Engineer: The target is a methyltransferase from Bacillaceae.

Target sequence: MSCSNSFAFFYYNIWNFYQHLSNGGKLIIDIFLQTDLTKDKVSTRTCETSKSDMIILESKLVKVDYINQYTISHHRYVKRRNGNLIQTELEQFPLRWYGIEEFKMLLEQIGFEDIVISADYQYGKYPTEPNQTITFEAVANKK

Starting binder: MSIKEEFLKELYKKPIKEYQKRAKKSKKPKIVVLPDKDEGPRVIAFNKKGNIVQIFPFEGGKPILPKLK

Analyst: All structures and binding outcomes here are computed predictions, not assay measurements.

Engineer: Does D36K, in a binder loop, improve or worsen predicted binding?

Analyst: Neither; it looks neutral. D36 forms a salt bridge with target R45, whereas lysine only grazes target F32, F93 and L95. Binder E39 pairs with R45 instead, which may compensate. The starting design remains the current lead.

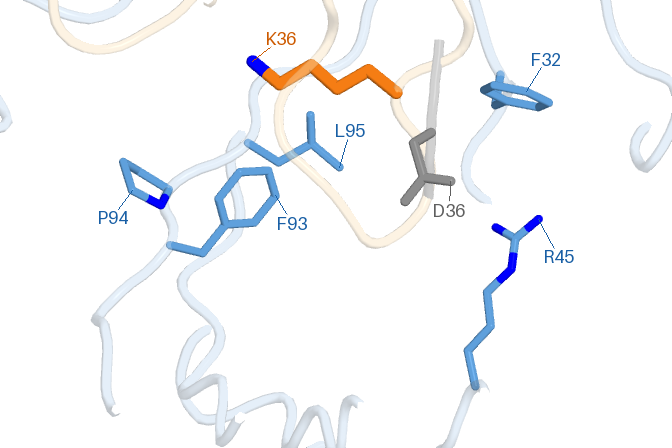
D36K near target F32, R45, F93 and L95, with the old side chain gray, the new one orange and target residues blue. In every panel, a dashed line is a polar contact in that particular model; some don't hold up in repeat predictions, and the text doesn't count them.

Engineer: Is D38F, in the same loop, expected to increase affinity?

Analyst: No change is expected, so it is not kept. Phenylalanine trades a salt bridge with target R45 for packing against R45, L57 and S59, retaining the backbone hydrogen bond to target H75. The exchange seems roughly even.

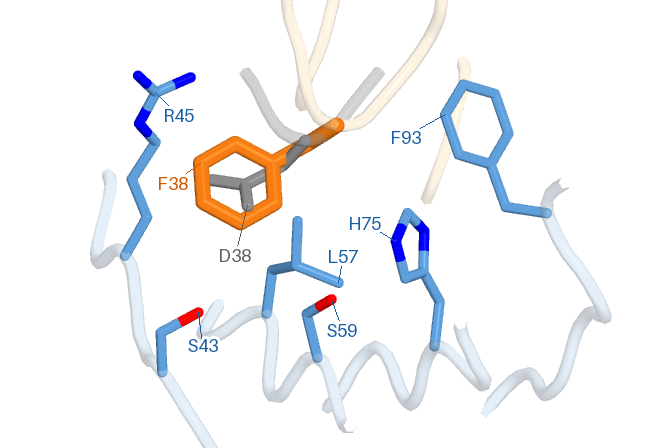
D38F with target R45, L57, S59 and H75.

Engineer: What happens to binding with E6I, L11Y, P29N and K30V together?

Analyst: It likely stays put, and none carries forward. In the binder's helix, I6 gives up a hydrogen bond to target T49 and a salt bridge to K79, while Y11 adds a hydrogen bond to target R45. Loop residue N29 hydrogen-bonds to target S22, and strand residue V30 rests on target I28. Gains and losses may cancel.

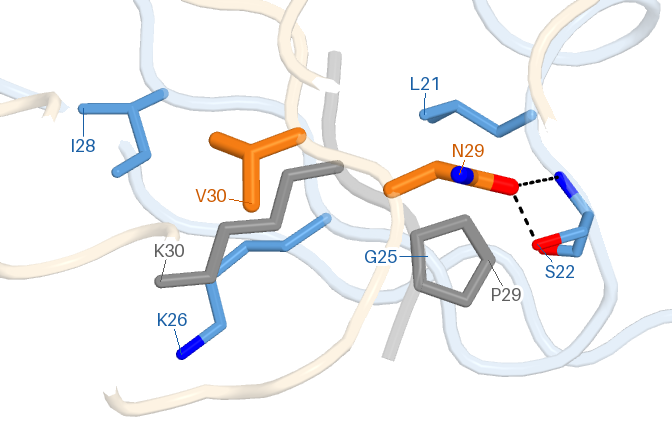
P29N and K30V with target L21, S22, K26 and I28.

Engineer: Does the loop substitution F58N help or hurt?

Analyst: Neither, by prediction, so F58 stays. Its ring lies against target F10, N13, I14 and F17, while asparagine makes no lasting contact. The contacts don't explain why that loss costs so little.

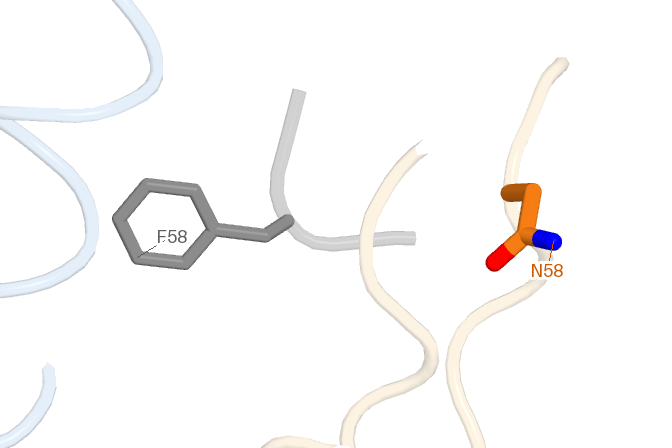
F58N, with the old binder laid onto the new pose and no target residue close enough to draw.

Engineer: Is L68M, near the binder's C-terminus, expected to raise affinity?

Analyst: No change is expected, and L68 stays. It makes backbone hydrogen bonds to target H20 and S22. Methionine replaces these with packing on target H20 and L21, apparently of similar value.

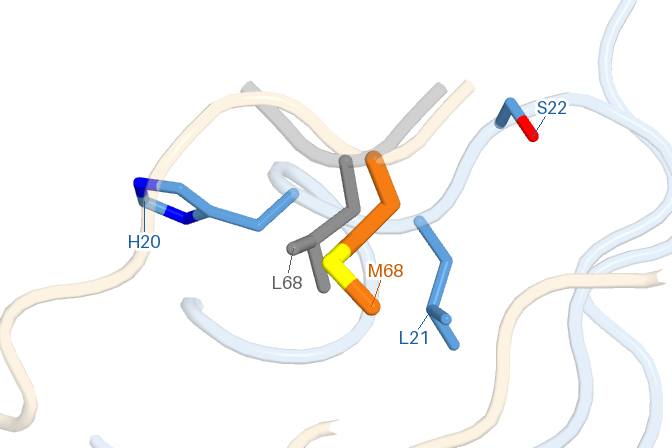
L68M with target H20, L21 and S22.

Engineer: What happens in the P35A variant, just after the binder's first strand?

Analyst: Binding likely goes up, and this becomes the current lead. Alanine touches target D30 and F32 just as proline does, so those contacts don't explain the gain. Removing proline's ring frees a backbone NH and loosens the loop, which may let it settle better.

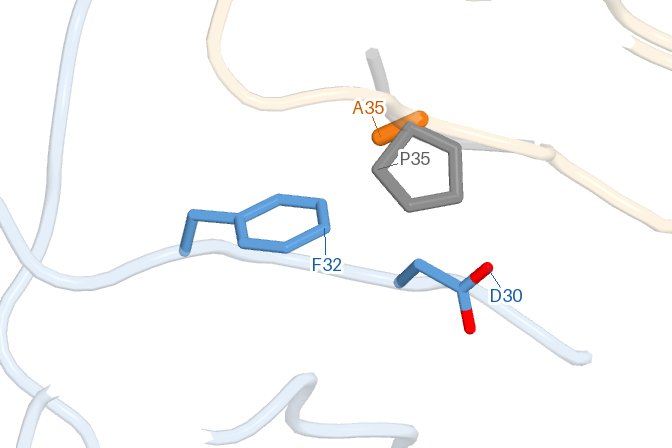
P35A with target D30 and F32.

Engineer: Do the loop substitutions D36K, D38G, E39V and K62Y together improve or worsen binding?

Analyst: They improve predicted binding greatly, and all four enter the current lead. Positions 36 and 38 lose their salt bridges to target R45. K36 now packs against that arginine, while G38 has little contact. V39 gives up glutamate's hydrogen bond to target Y77 and nestles against target R45 and L57. Y62 reaches target F9, where lysine had no stable partner.

Binder A35 and K37 also gain backbone hydrogen bonds to target D30 and R45, respectively. Perhaps a less acidic, more flexible loop fits closer, but no single substitution can take the credit. D36K alone looked neutral on the starting design.

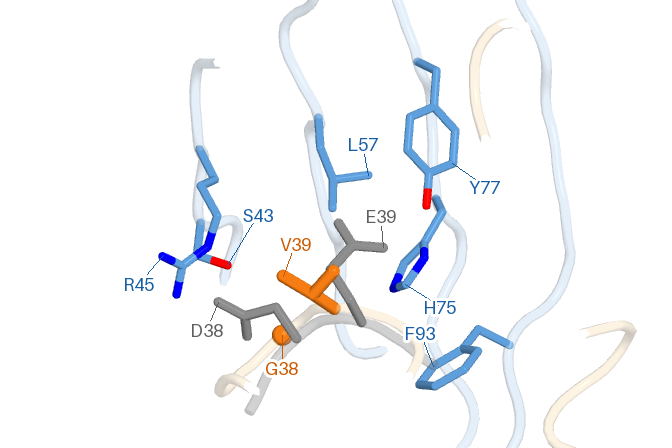
E39V and D38G with target R45, L57, H75 and Y77.

Engineer: Is K30H, in the binder's first strand, expected to increase affinity?

Analyst: Yes, an increase is expected, and it joins the current lead. Lysine only brushes target L21, K26 and I28, whereas histidine packs on K26. A mostly uncharged ring plausibly suits that positive neighbor better than another lysine. Farther away, binder Y62 gains contact with target Y12, and binder P63 a backbone hydrogen bond to target N16.

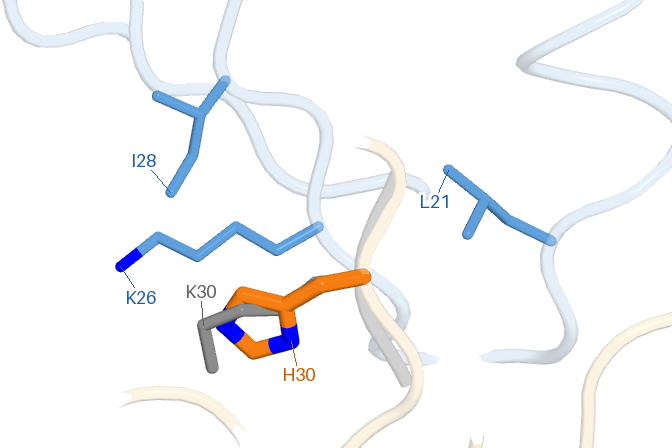
K30H with target L21, K26 and I28.

Engineer: What happens with I3L, at the start of the binder's helix?

Analyst: Binding likely holds steady, so I3 stays. Leucine loses target I55 but keeps target Y77, K79, Q87, T88 and E89, including the backbone hydrogen bond to E89. Either isomer seems to fit.

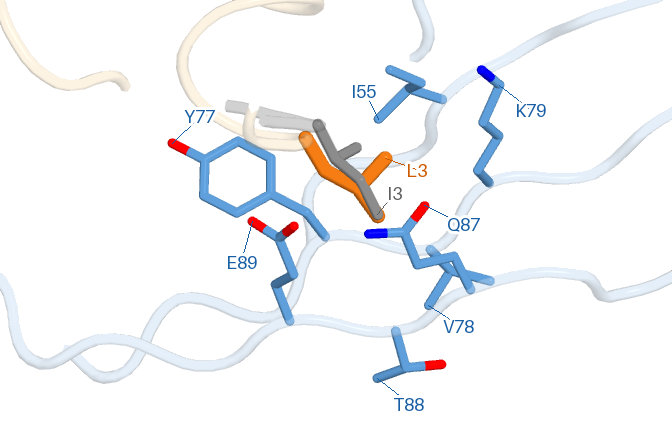
I3L with target I55, Y77, K79, Q87 and E89.

Engineer: Is L65V, in the binder's last loop, better or worse?

Analyst: It looks neutral in the prediction and is dropped. The shorter valine still touches target H20, but loses the backbone hydrogen bond to it and the packing on target F17. Binder F56 now meets F17, possibly compensating.

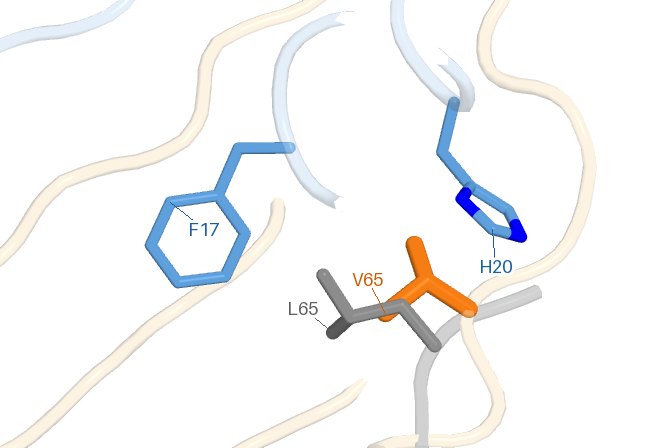
L65V with target F17 and H20.

Engineer: Is I3T expected to strengthen binding?

Analyst: No change is expected, and isoleucine stays. Threonine covers less surface but keeps target I55, Y77 and the backbone bond to E89, and adds a hydrogen bond to target Q87. This site seems to accept some polarity.

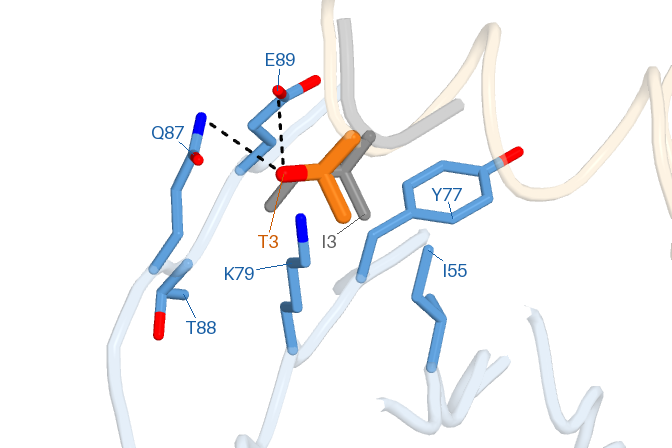
I3T with target I55, Y77, Q87 and E89.

Engineer: What happens with F56T, in the binder's third strand?

Analyst: Binding likely stays level, and the current lead stands. Neither side chain has a persistent target contact here, which may be why the swap matters little.

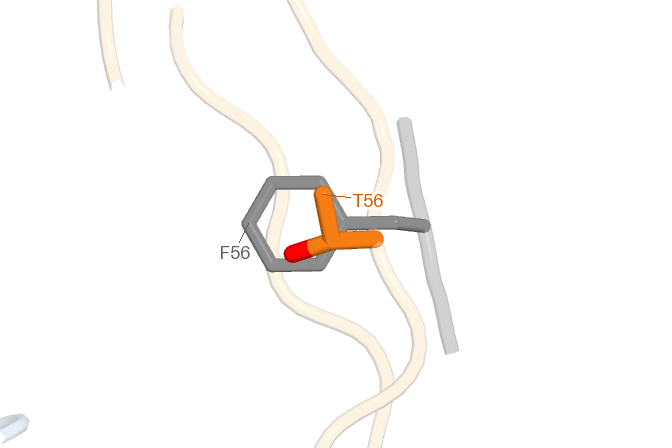
F56T, with no target residue close enough to draw.

Engineer: Does Y62F improve or worsen binding?

Analyst: Neither is predicted, so Y62 stays. Phenylalanine keeps the contact with target Y12 and adds target F9, which binder F58 lets go. The tyrosine hydroxyl appears dispensable.

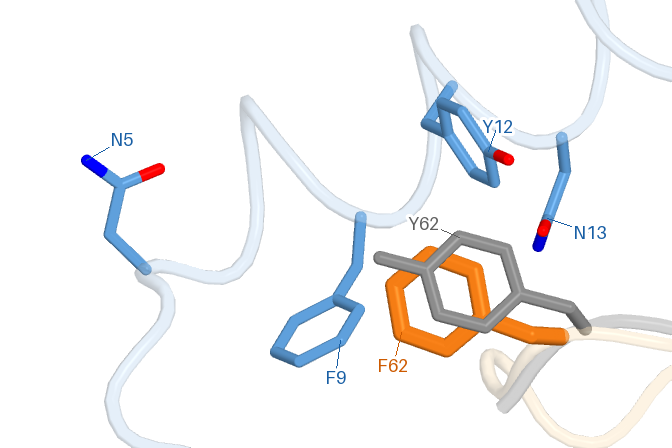
Y62F with target F9 and Y12.

Engineer: Is F58T expected to increase affinity?

Analyst: No change is expected, and it is not kept. Threonine loses the ring's packing on target F9, N13 and F17. As with asparagine, the tolerance suggests that this position contributes less than its contacts imply.

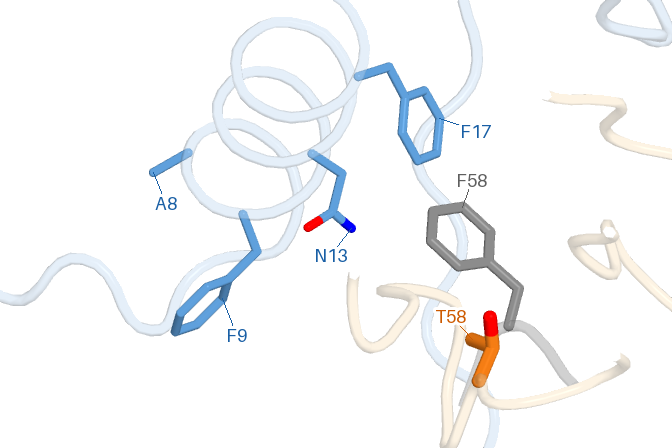
F58T with target F9, N13 and F17.

Engineer: What happens with S2R, I31M, V33M and G38M together?

Analyst: Binding likely goes down, and the current lead stands. Near the N-terminus, R2 gains a salt bridge to target E89. In the first strand, M31 and M33 keep the backbone pairing and similar hydrophobic contacts, with M33 touching target F10 instead of F9. M38 adds packing on target S43, T44 and R45, while binder K36 loses R45 and V39 loses target L57.

Methionine may suit the strand less than the beta-branched isoleucine and valine, or it may disturb the loop, but this step cannot separate the causes.

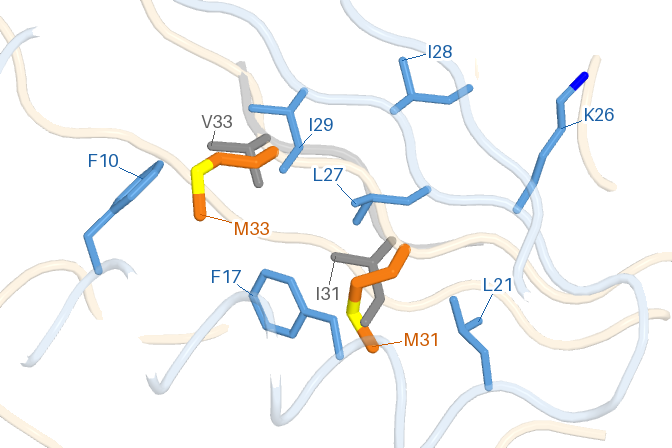
V33M and I31M with target F10, F17, L21, L27 and I29.

Engineer: Does K69T, at the binder's C-terminus, help or hurt?

Analyst: Neither; predicted binding is similar, so K69 stays. Both residues only skim target S22, presumably leaving little to gain or lose.

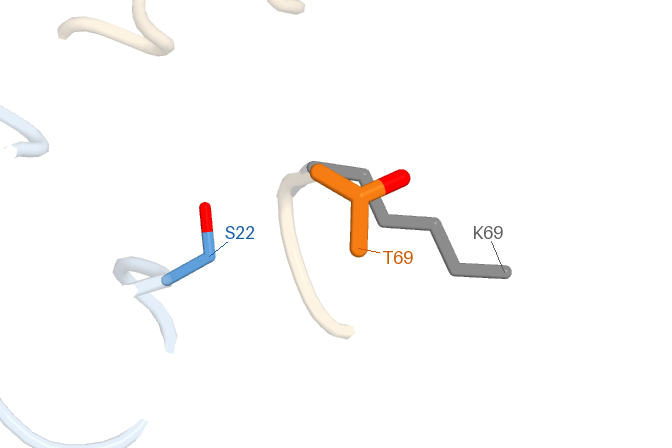
K69T with target S22.

Engineer: Are K4A, E10D, F58Y and K69R together expected to raise affinity?

Analyst: No change is expected, and none is adopted. In the helix, A4 loses the salt bridge to target E91, and the shorter D10 keeps target T49 but not C47. Y58 shifts from target F9, N13 and F17 to S6, while R69 hardly reaches target S22. The contacts don't explain why these losses are tolerated.

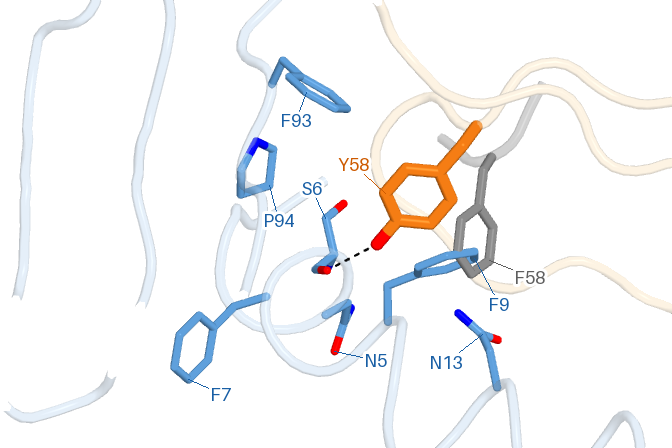
F58Y with target S6, F9 and N13.

Engineer: What happens with L34Y, K36D, V43M and K67Q together?

Analyst: Binding likely stays put, so the current lead is unchanged. Y34, in the first strand, reaches target Y121, and D36 restores the salt bridge to target R45. M43, in the second strand, loses target F17. Loop residue Q67 loses lysine's contacts with target Q19 and H20, but also its possible repulsion from target K142. These effects may offset one another.

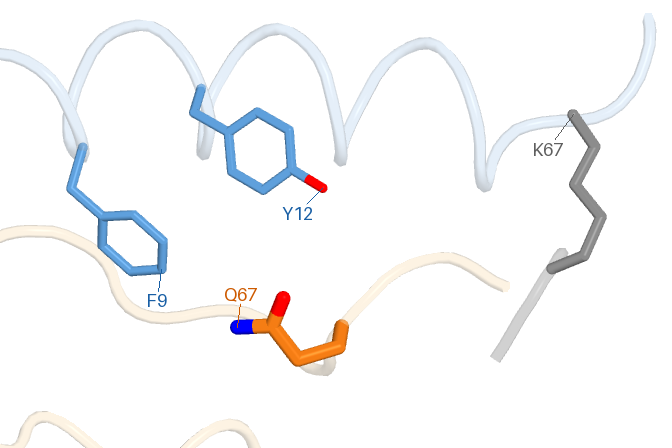
K67Q, with the old binder laid onto the new pose, and target F9 and Y12.

Engineer: Which design is best overall?

Analyst: The one carrying K30H, P35A, D36K, D38G, E39V and K62Y. It is predicted to bind far better than the start, with a confidently modelled interface.

Final binder: MSIKEEFLKELYKKPIKEYQKRAKKSKKPHIVVLAKKGVGPRVIAFNKKGNIVQIFPFEGGYPILPKLK

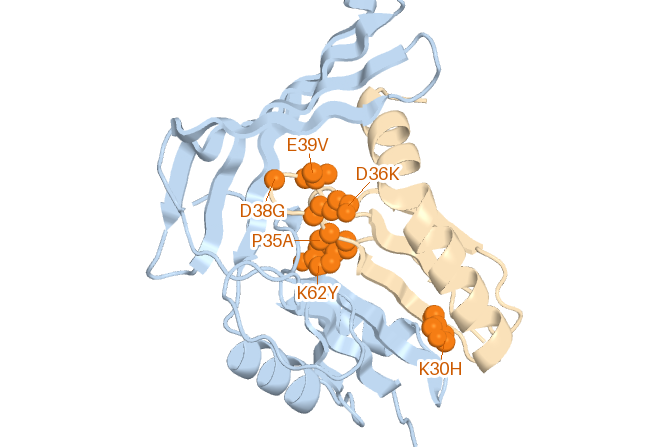
The final complex, with the target pale blue, the binder pale orange and side chains that differ from the start as orange spheres.

Engineer: What does this target want from a binder?

Analyst: The predictions favor a strand that pairs with the backbone of target K26, I28 and D30, with binder I31 and V33 supplying branched hydrophobic side chains against target F17, L27 and I29. Beside target K26, they prefer histidine to lysine at binder position 30.

In the following loop, they favor alanine over proline at 35, and G38 and V39 as part of the set with K36 and Y62. Packing and backbone bonding can apparently stand in for salt bridges to target R45, and position 36 tolerates either charge.

The binder's helix lays I3 and F7 against target I55 and Y77, with leucine or threonine also accepted at 3. At the other end, either tyrosine or phenylalanine at 62 meets target Y12, while binder residues 65 to 68 follow target H20 and S22. Binder positions 56, 58 and 69 look permissive.

The combination to avoid is methionine at 31, 33 and 38 with arginine at 2, which is predicted to weaken binding despite making new contacts.